# Mutating a nanobody against methylated-DNA--[protein]-cysteine S-methyltransferase

Target: MARELRSKSFDEKVWLKLKEIPYGRVTTYKAIAIALGKPNAARAVGNACRKNPSAPDVPCHRVVKSNGGLGGYAKGPKRKKLLLQSEGVEIKNGVVENFYKILLKPRHI

Starting nanobody, numbered sequentially rather than by an antibody scheme: QVQLVESGGGLVQAEGSLRLSCLVSGDVSNLNIVGWYRQAPGKQREFVARIDVLGDKDYADSVRGRFTISKDNSKKTLYLQMGSLQPEDTAVYYCRLQYYRDYWGQGTQVTVSS

Every structure and binding effect here is a computed, presumably reasonable guess, and none has been measured.

## Step 1: p.Asp56Leu

The p.Asp56Leu mutation is predicted to weaken binding relative to the starting design, our first reference. The binder's Asp56, in CDR2, forms a salt bridge with target Arg79. Leucine has no charge to offer that arginine, which may be why the variant cannot be docked reliably.

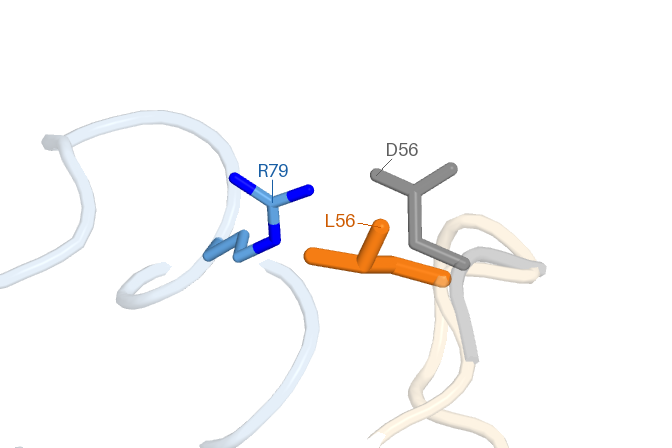
Close-up of p.Asp56Leu and target Arg79, with the old side chain gray, the new one orange and the target blue. Only one of the repeated predictions is pictured each time, with dashes for its possible hydrogen bonds; the text counts only contacts that most of the models share.

## Step 2: p.Ser29Pro + p.Gln98Tyr + p.Arg101Ser

This combination is expected to be a weaker binder. In the reference, CDR1 Ser29 makes no consistent contact, while in CDR3 Gln98 rests against target Tyr23 and Arg101 hydrogen-bonds to it through backbone. The variant's placement is uncertain, and no single mutation can be blamed.

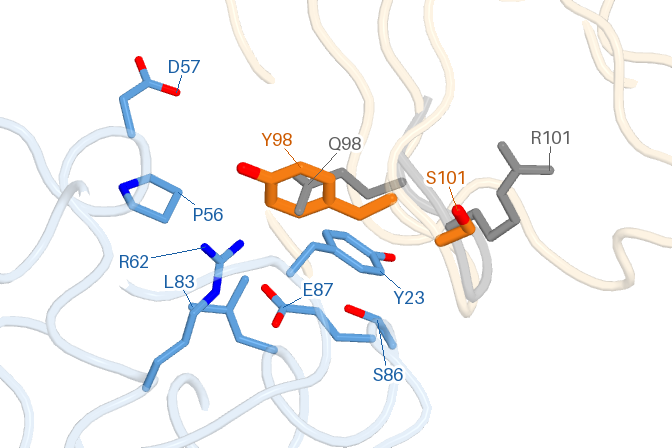
Close-up of p.Gln98Tyr + p.Arg101Ser, with target residues including Tyr23, Arg62 and Ser86.

## Step 3: p.Gln98Ser + p.Tyr100Arg + p.Asp102Glu

These CDR3 mutations are predicted to improve binding, and all three enter the reference. Ser98 only grazes target Tyr23, where glutamine lay against it. Position 100 trades a main-chain hydrogen bond with target Ser86 for a backbone bond to Tyr23, and Glu102 keeps the aspartate's contact with that ring. The loop may sit more comfortably, but the credit cannot be divided.

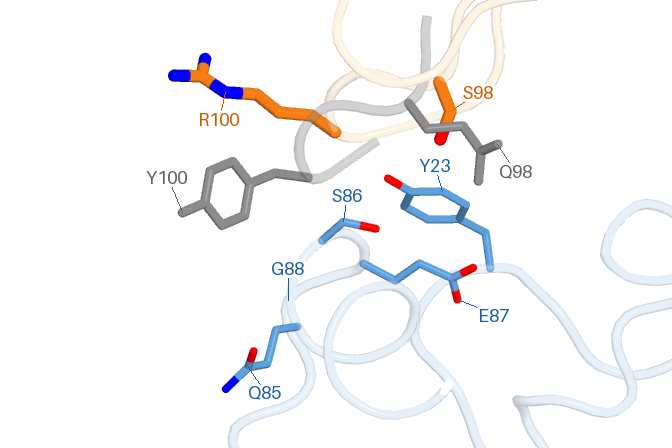
Close-up of p.Tyr100Arg + p.Gln98Ser, with target Tyr23 and Gln85 to Gly88.

## Step 4: p.Lys57Pro

The p.Lys57Pro variant is superior by the score and becomes the reference. Neither residue at this CDR2 position touches the target consistently, so contacts do not explain the gain. Proline might stiffen the loop, or removing a positive charge might help near a basic target surface.

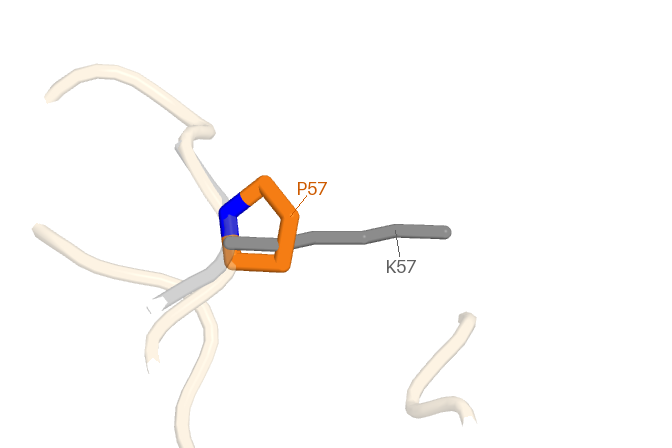
Close-up of p.Lys57Pro, with no target residue near enough to draw.

## Step 5: p.Arg50Gly

Binding is predicted to be severely impaired by p.Arg50Gly. The binder's Arg50, in CDR2, leans on target Pro56 and forms a salt bridge with target Asp57. Glycine can supply neither the bulk nor the charge, a likely reason that no dependable complex emerges.

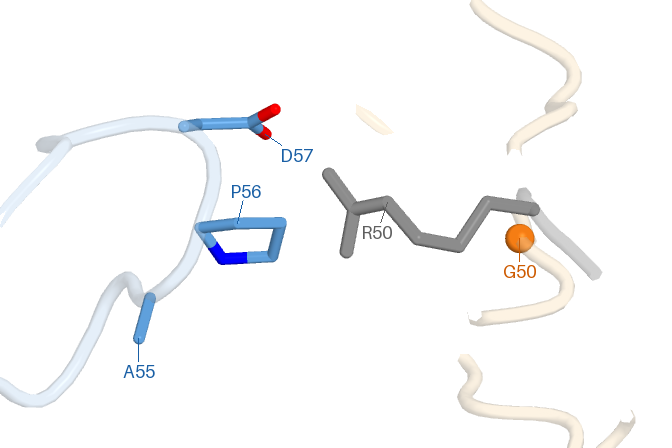
Close-up of p.Arg50Gly, with target Ala55, Pro56 and Asp57.

## Step 6: p.Leu54Val + p.Ser98Lys + p.Arg101Ile

This trio is predicted to be highly damaging. In the current reference, CDR2 Leu54 lies against target Lys78 and Arg79, Ser98 hydrogen-bonds to target Tyr23 and Ser86, and Arg101 keeps its backbone bond to Tyr23. The variant has no trustworthy placement. Valine may be too short, or lysine too long and too positive, but these effects are not separated.

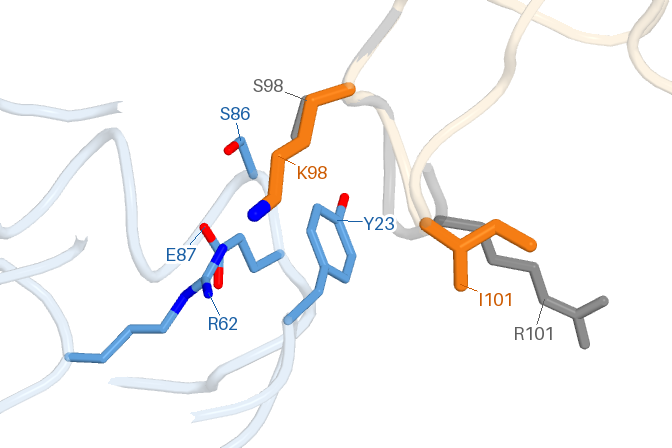
Close-up of p.Ser98Lys + p.Arg101Ile laid onto the reference pose, with target Tyr23, Arg62, Ser86 and Glu87.

## Step 7: p.Leu54Thr

On its own, p.Leu54Thr is expected to give a much weaker binder. Lysine and arginine have long hydrocarbon stems beneath their charges, and the binder's leucine suits those of target Lys78 and Arg79. Shorter, polar threonine probably covers them poorly, and the docking becomes uncertain.

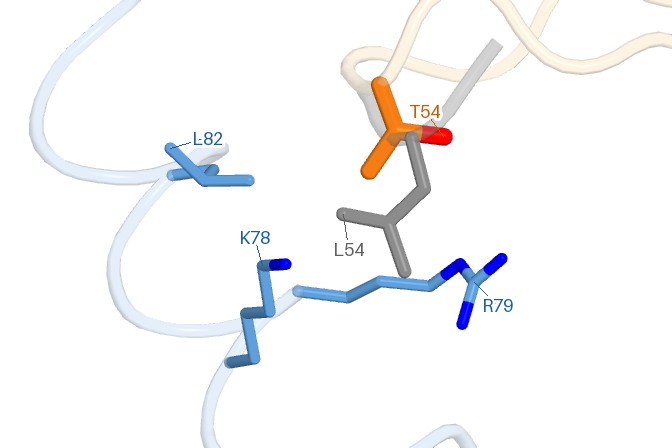
Close-up of p.Leu54Thr, with target Lys78, Arg79 and Leu82.

## Step 8: p.Asp52Leu

The p.Asp52Leu mutation is predicted to weaken binding sharply. Like Asp56, the binder's Asp52 in CDR2 pairs with target Arg79. With leucine there, no convincing complex forms, suggesting that this arginine is best met by both acids.

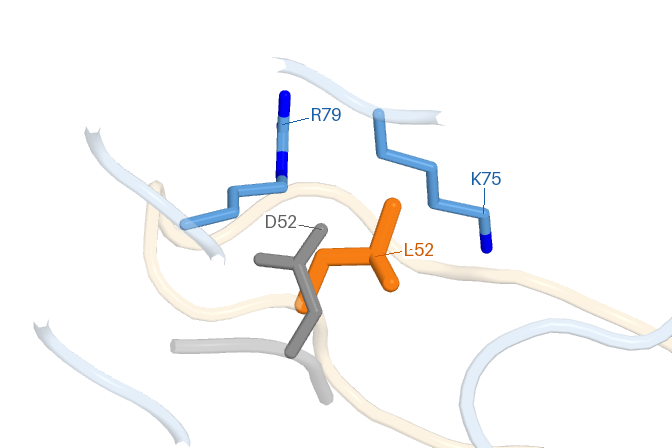
Close-up of p.Asp52Leu laid onto the reference pose, with target Lys75 and Arg79.

## Step 9: p.Ile33Asn + p.Leu54Gln + p.Arg96Phe

This variant is far inferior by the score. In the reference, CDR1 Ile33 touches target Ser86, Leu54 covers target Lys78 and Arg79, and CDR3 Arg96 sits near the like charge of target Arg62. Phenylalanine would remove that repulsion, but the other mutations make two hydrophobic contacts polar. With no reliable placement, their separate effects are unknown.

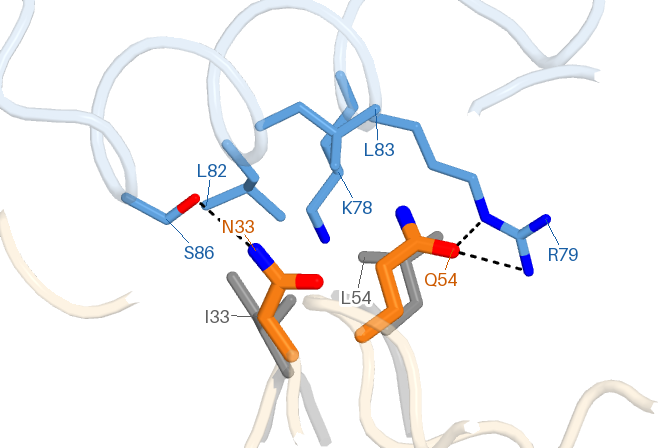
Close-up of p.Leu54Gln + p.Ile33Asn, with target Lys78, Arg79, Leu82, Leu83 and Ser86.

## Step 10: p.Val53Trp

A large loss of binding is predicted for p.Val53Trp. The binder's Val53, in CDR2, nestles against Arg79, Leu82 and Leu83 on a target helix. Tryptophan is also hydrophobic but probably too large for this spot, and the variant finds no clear position.

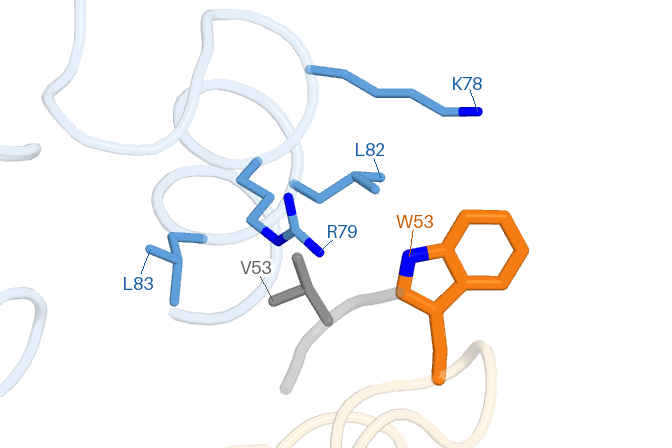
Close-up of p.Val53Trp laid onto the reference pose, with target Lys78, Arg79, Leu82 and Leu83.

## Step 11: p.Val34Ile + p.Asp56Glu

This pair is predicted to be advantageous and is carried into the reference. Position 34 in CDR1 has no lasting target contact as valine or isoleucine. Glu56 preserves the salt bridge to target Arg79 with a longer reach, and the binder's framework Phe47 now touches target Asp57. Either mutation could be responsible.

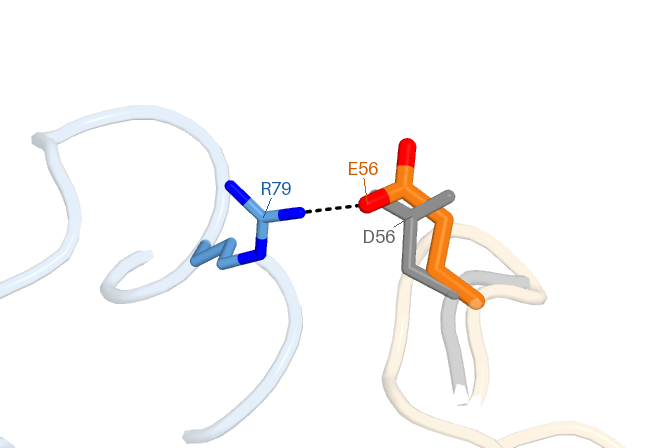
Close-up of p.Asp56Glu, with target Arg79.

## Step 12: p.Glu56Gly + p.Glu102Gln

Together, these mutations are predicted to impair binding greatly. Gly56 gives up the salt bridge to target Arg79, and Gln102 loses contact with target Tyr23. The binder also loses the Ser98 hydrogen bond to Tyr23 and the Phe47 contact with target Asp57. Its Arg96 no longer sits near target Arg62, but that relief evidently does not compensate.

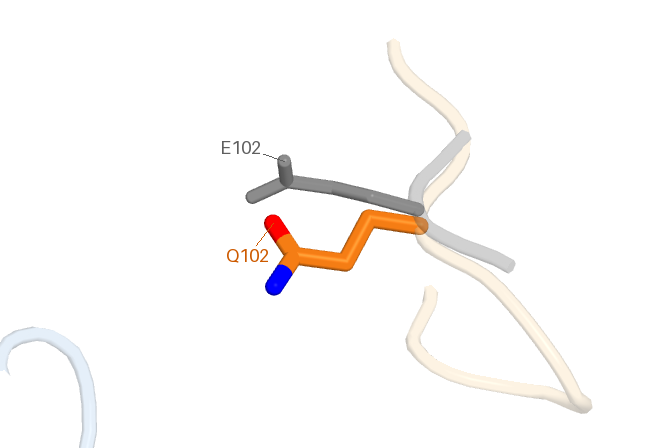
Close-up of p.Glu102Gln with the old binder laid onto the new pose, and no target residue near enough to draw.

## Step 13: p.Ile33Thr + p.Arg50Lys + p.Leu54Phe

This set is expected to be a far weaker binder. In the reference, Ile33 now rests on target Leu83, Arg50 holds target Pro56 and Asp57, and Leu54 covers target Lys78 and Arg79. Lysine keeps the charge and phenylalanine the hydrophobicity, yet the variant cannot be placed with confidence. Shape may matter too, although the more polar Thr33 could also be the cause.

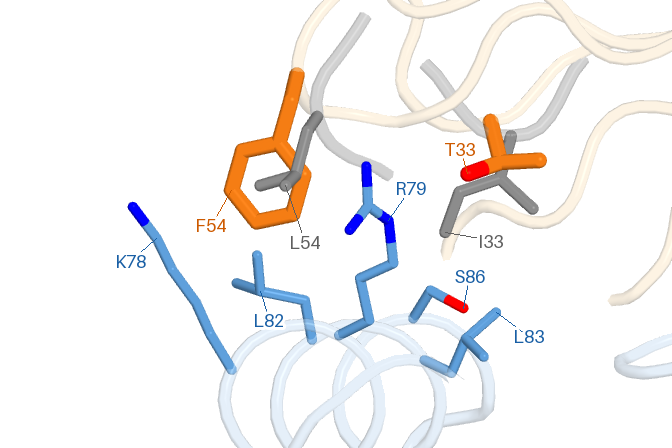
Close-up of p.Leu54Phe + p.Ile33Thr laid onto the reference pose, with target Lys78, Arg79, Leu82, Leu83 and Ser86.

## Step 14: p.Glu102Phe

The p.Glu102Phe mutation is predicted to be damaging. Phenylalanine still contacts target Tyr23, and the binder gains an Arg100 backbone bond to that residue. Its Arg96 swaps the neighborhood of target Arg62 for a salt bridge with target Asp57. However, Phe47 leaves Asp57 and Ser98 loses its bond to the backbone of target Ser86, so the new contacts do not add up to a predicted gain.

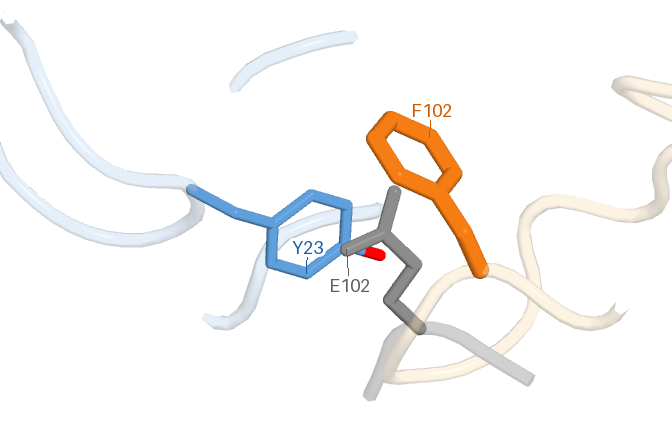
Close-up of p.Glu102Phe, with target Tyr23.

## Step 15: p.Ile33Val + p.Tyr99Leu + p.Glu102Tyr

These three mutations are predicted to weaken binding substantially. Tyr102 lies against target Tyr23 and hydrogen-bonds to target Arg62, with the same surrounding gains and losses as in step 14. Val33 lets go of target Leu83 and merely brushes Ser86. In CDR3, Tyr99 grazed target Tyr23 and Ser86, whereas leucine grazes only Tyr23. The lost packing at position 33 may contribute, though it is not isolated.

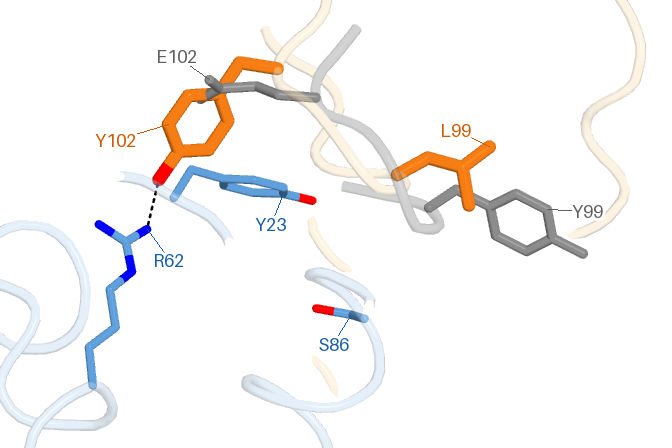
Close-up of p.Glu102Tyr + p.Tyr99Leu, with target Tyr23, Arg62 and Ser86.

## Step 16: p.Asp58Tyr + p.Ser98Glu

By the score, this pair is markedly inferior. In CDR2, Tyr58 replaces a salt bridge to target Lys75 with glancing contacts to Lys75 and Arg79. Glu98 stays against target Tyr23 and pairs with Arg62, but forfeits serine's hydrogen bonds to Tyr23 and Ser86.

The whole binder shifts. Its Asn32, Ile33 and Asp52 gain contacts with target Ser86, Pro56 and Arg79, respectively. Meanwhile, its Tyr37 and Phe47 stop packing against target Asp57, and Arg50 against target Pro56. The new salt bridge apparently cannot pay for this rearrangement.

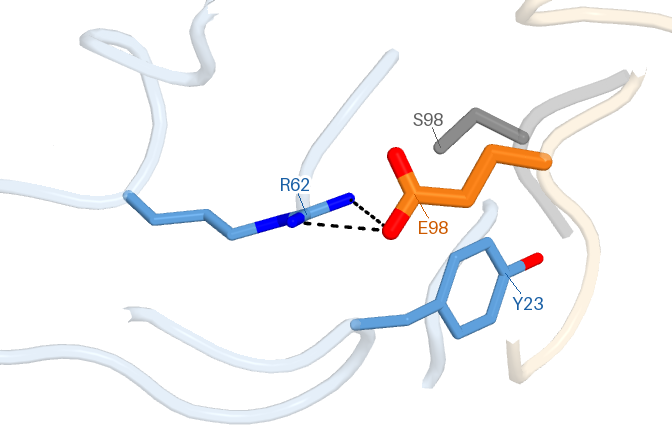
Close-up of p.Ser98Glu with the old binder laid onto the new pose, showing target Tyr23 and Arg62.

## Step 17: p.Glu102Gln

Alone, p.Glu102Gln is expected to give a weaker binder. Glutamine keeps the contact with target Tyr23, and the binder's Arg96 again pairs with target Asp57 instead of approaching Arg62. The Phe47 contact with Asp57 and the Ser98 hydrogen bond to Tyr23 disappear.

Since glutamine is nearly glutamate's shape, the negative charge probably matters, perhaps by offsetting the arginines in and around CDR3. The larger drop in step 12 suggests that Gly56 carries its own cost.

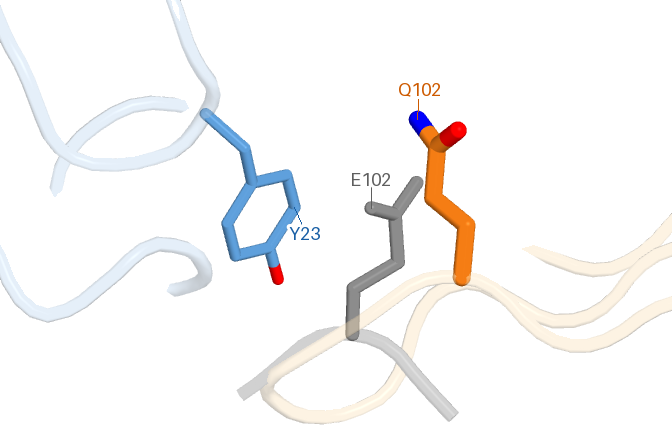
Close-up of p.Glu102Gln, with target Tyr23.

## The final design

The best design is the reference from step 11, carrying p.Val34Ile + p.Asp56Glu + p.Lys57Pro + p.Gln98Ser + p.Tyr100Arg + p.Asp102Glu. It is expected to be a much stronger binder than the start, though its modelled interface is only moderately certain.

Final sequence: QVQLVESGGGLVQAEGSLRLSCLVSGDVSNLNIIGWYRQAPGKQREFVARIDVLGEPDYADSVRGRFTISKDNSKKTLYLQMGSLQPEDTAVYYCRLSYRREYWGQGTQVTVSS

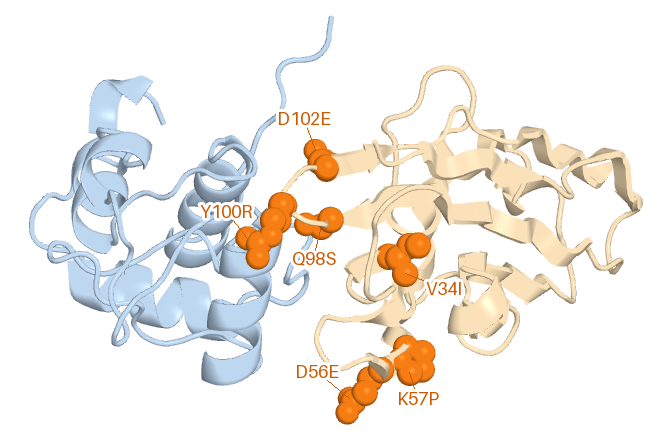
The final complex, with the target pale blue, the binder pale orange and side chains that differ from the start as orange spheres.

## What this target wants from a binder

The predictions favor an acidic CDR2, with binder Asp52 and Glu56 meeting target Arg79, and Asp58 meeting target Lys75. Beside these, they favor modest aliphatic side chains on the target helix: binder Val53 against Arg79, Leu82 and Leu83, Leu54 along Lys78 and Arg79, and Ile33 on Leu83. The target's Pro56 and Asp57 suit a long, positive side chain, the binder's Arg50, with framework Tyr37 and Phe47 also contacting Asp57.

Around target Tyr23 and Ser86, the favored CDR3 has a small hydrogen-bonding Ser98, backbone bonds from positions 100 and 101, and an acid at 102. Proline at binder position 57 is favored despite making no consistent contact. The evidence for positions 33, 58 and 98 comes only from combined mutations.

The predictions argue against neutralizing the binder's interface acids, stripping the side chain from Arg50, putting a bulky ring at 53, or making 54 short and polar. They also caution against judging a mutation by one new salt bridge, since several variants gain one and are still expected to bind more weakly.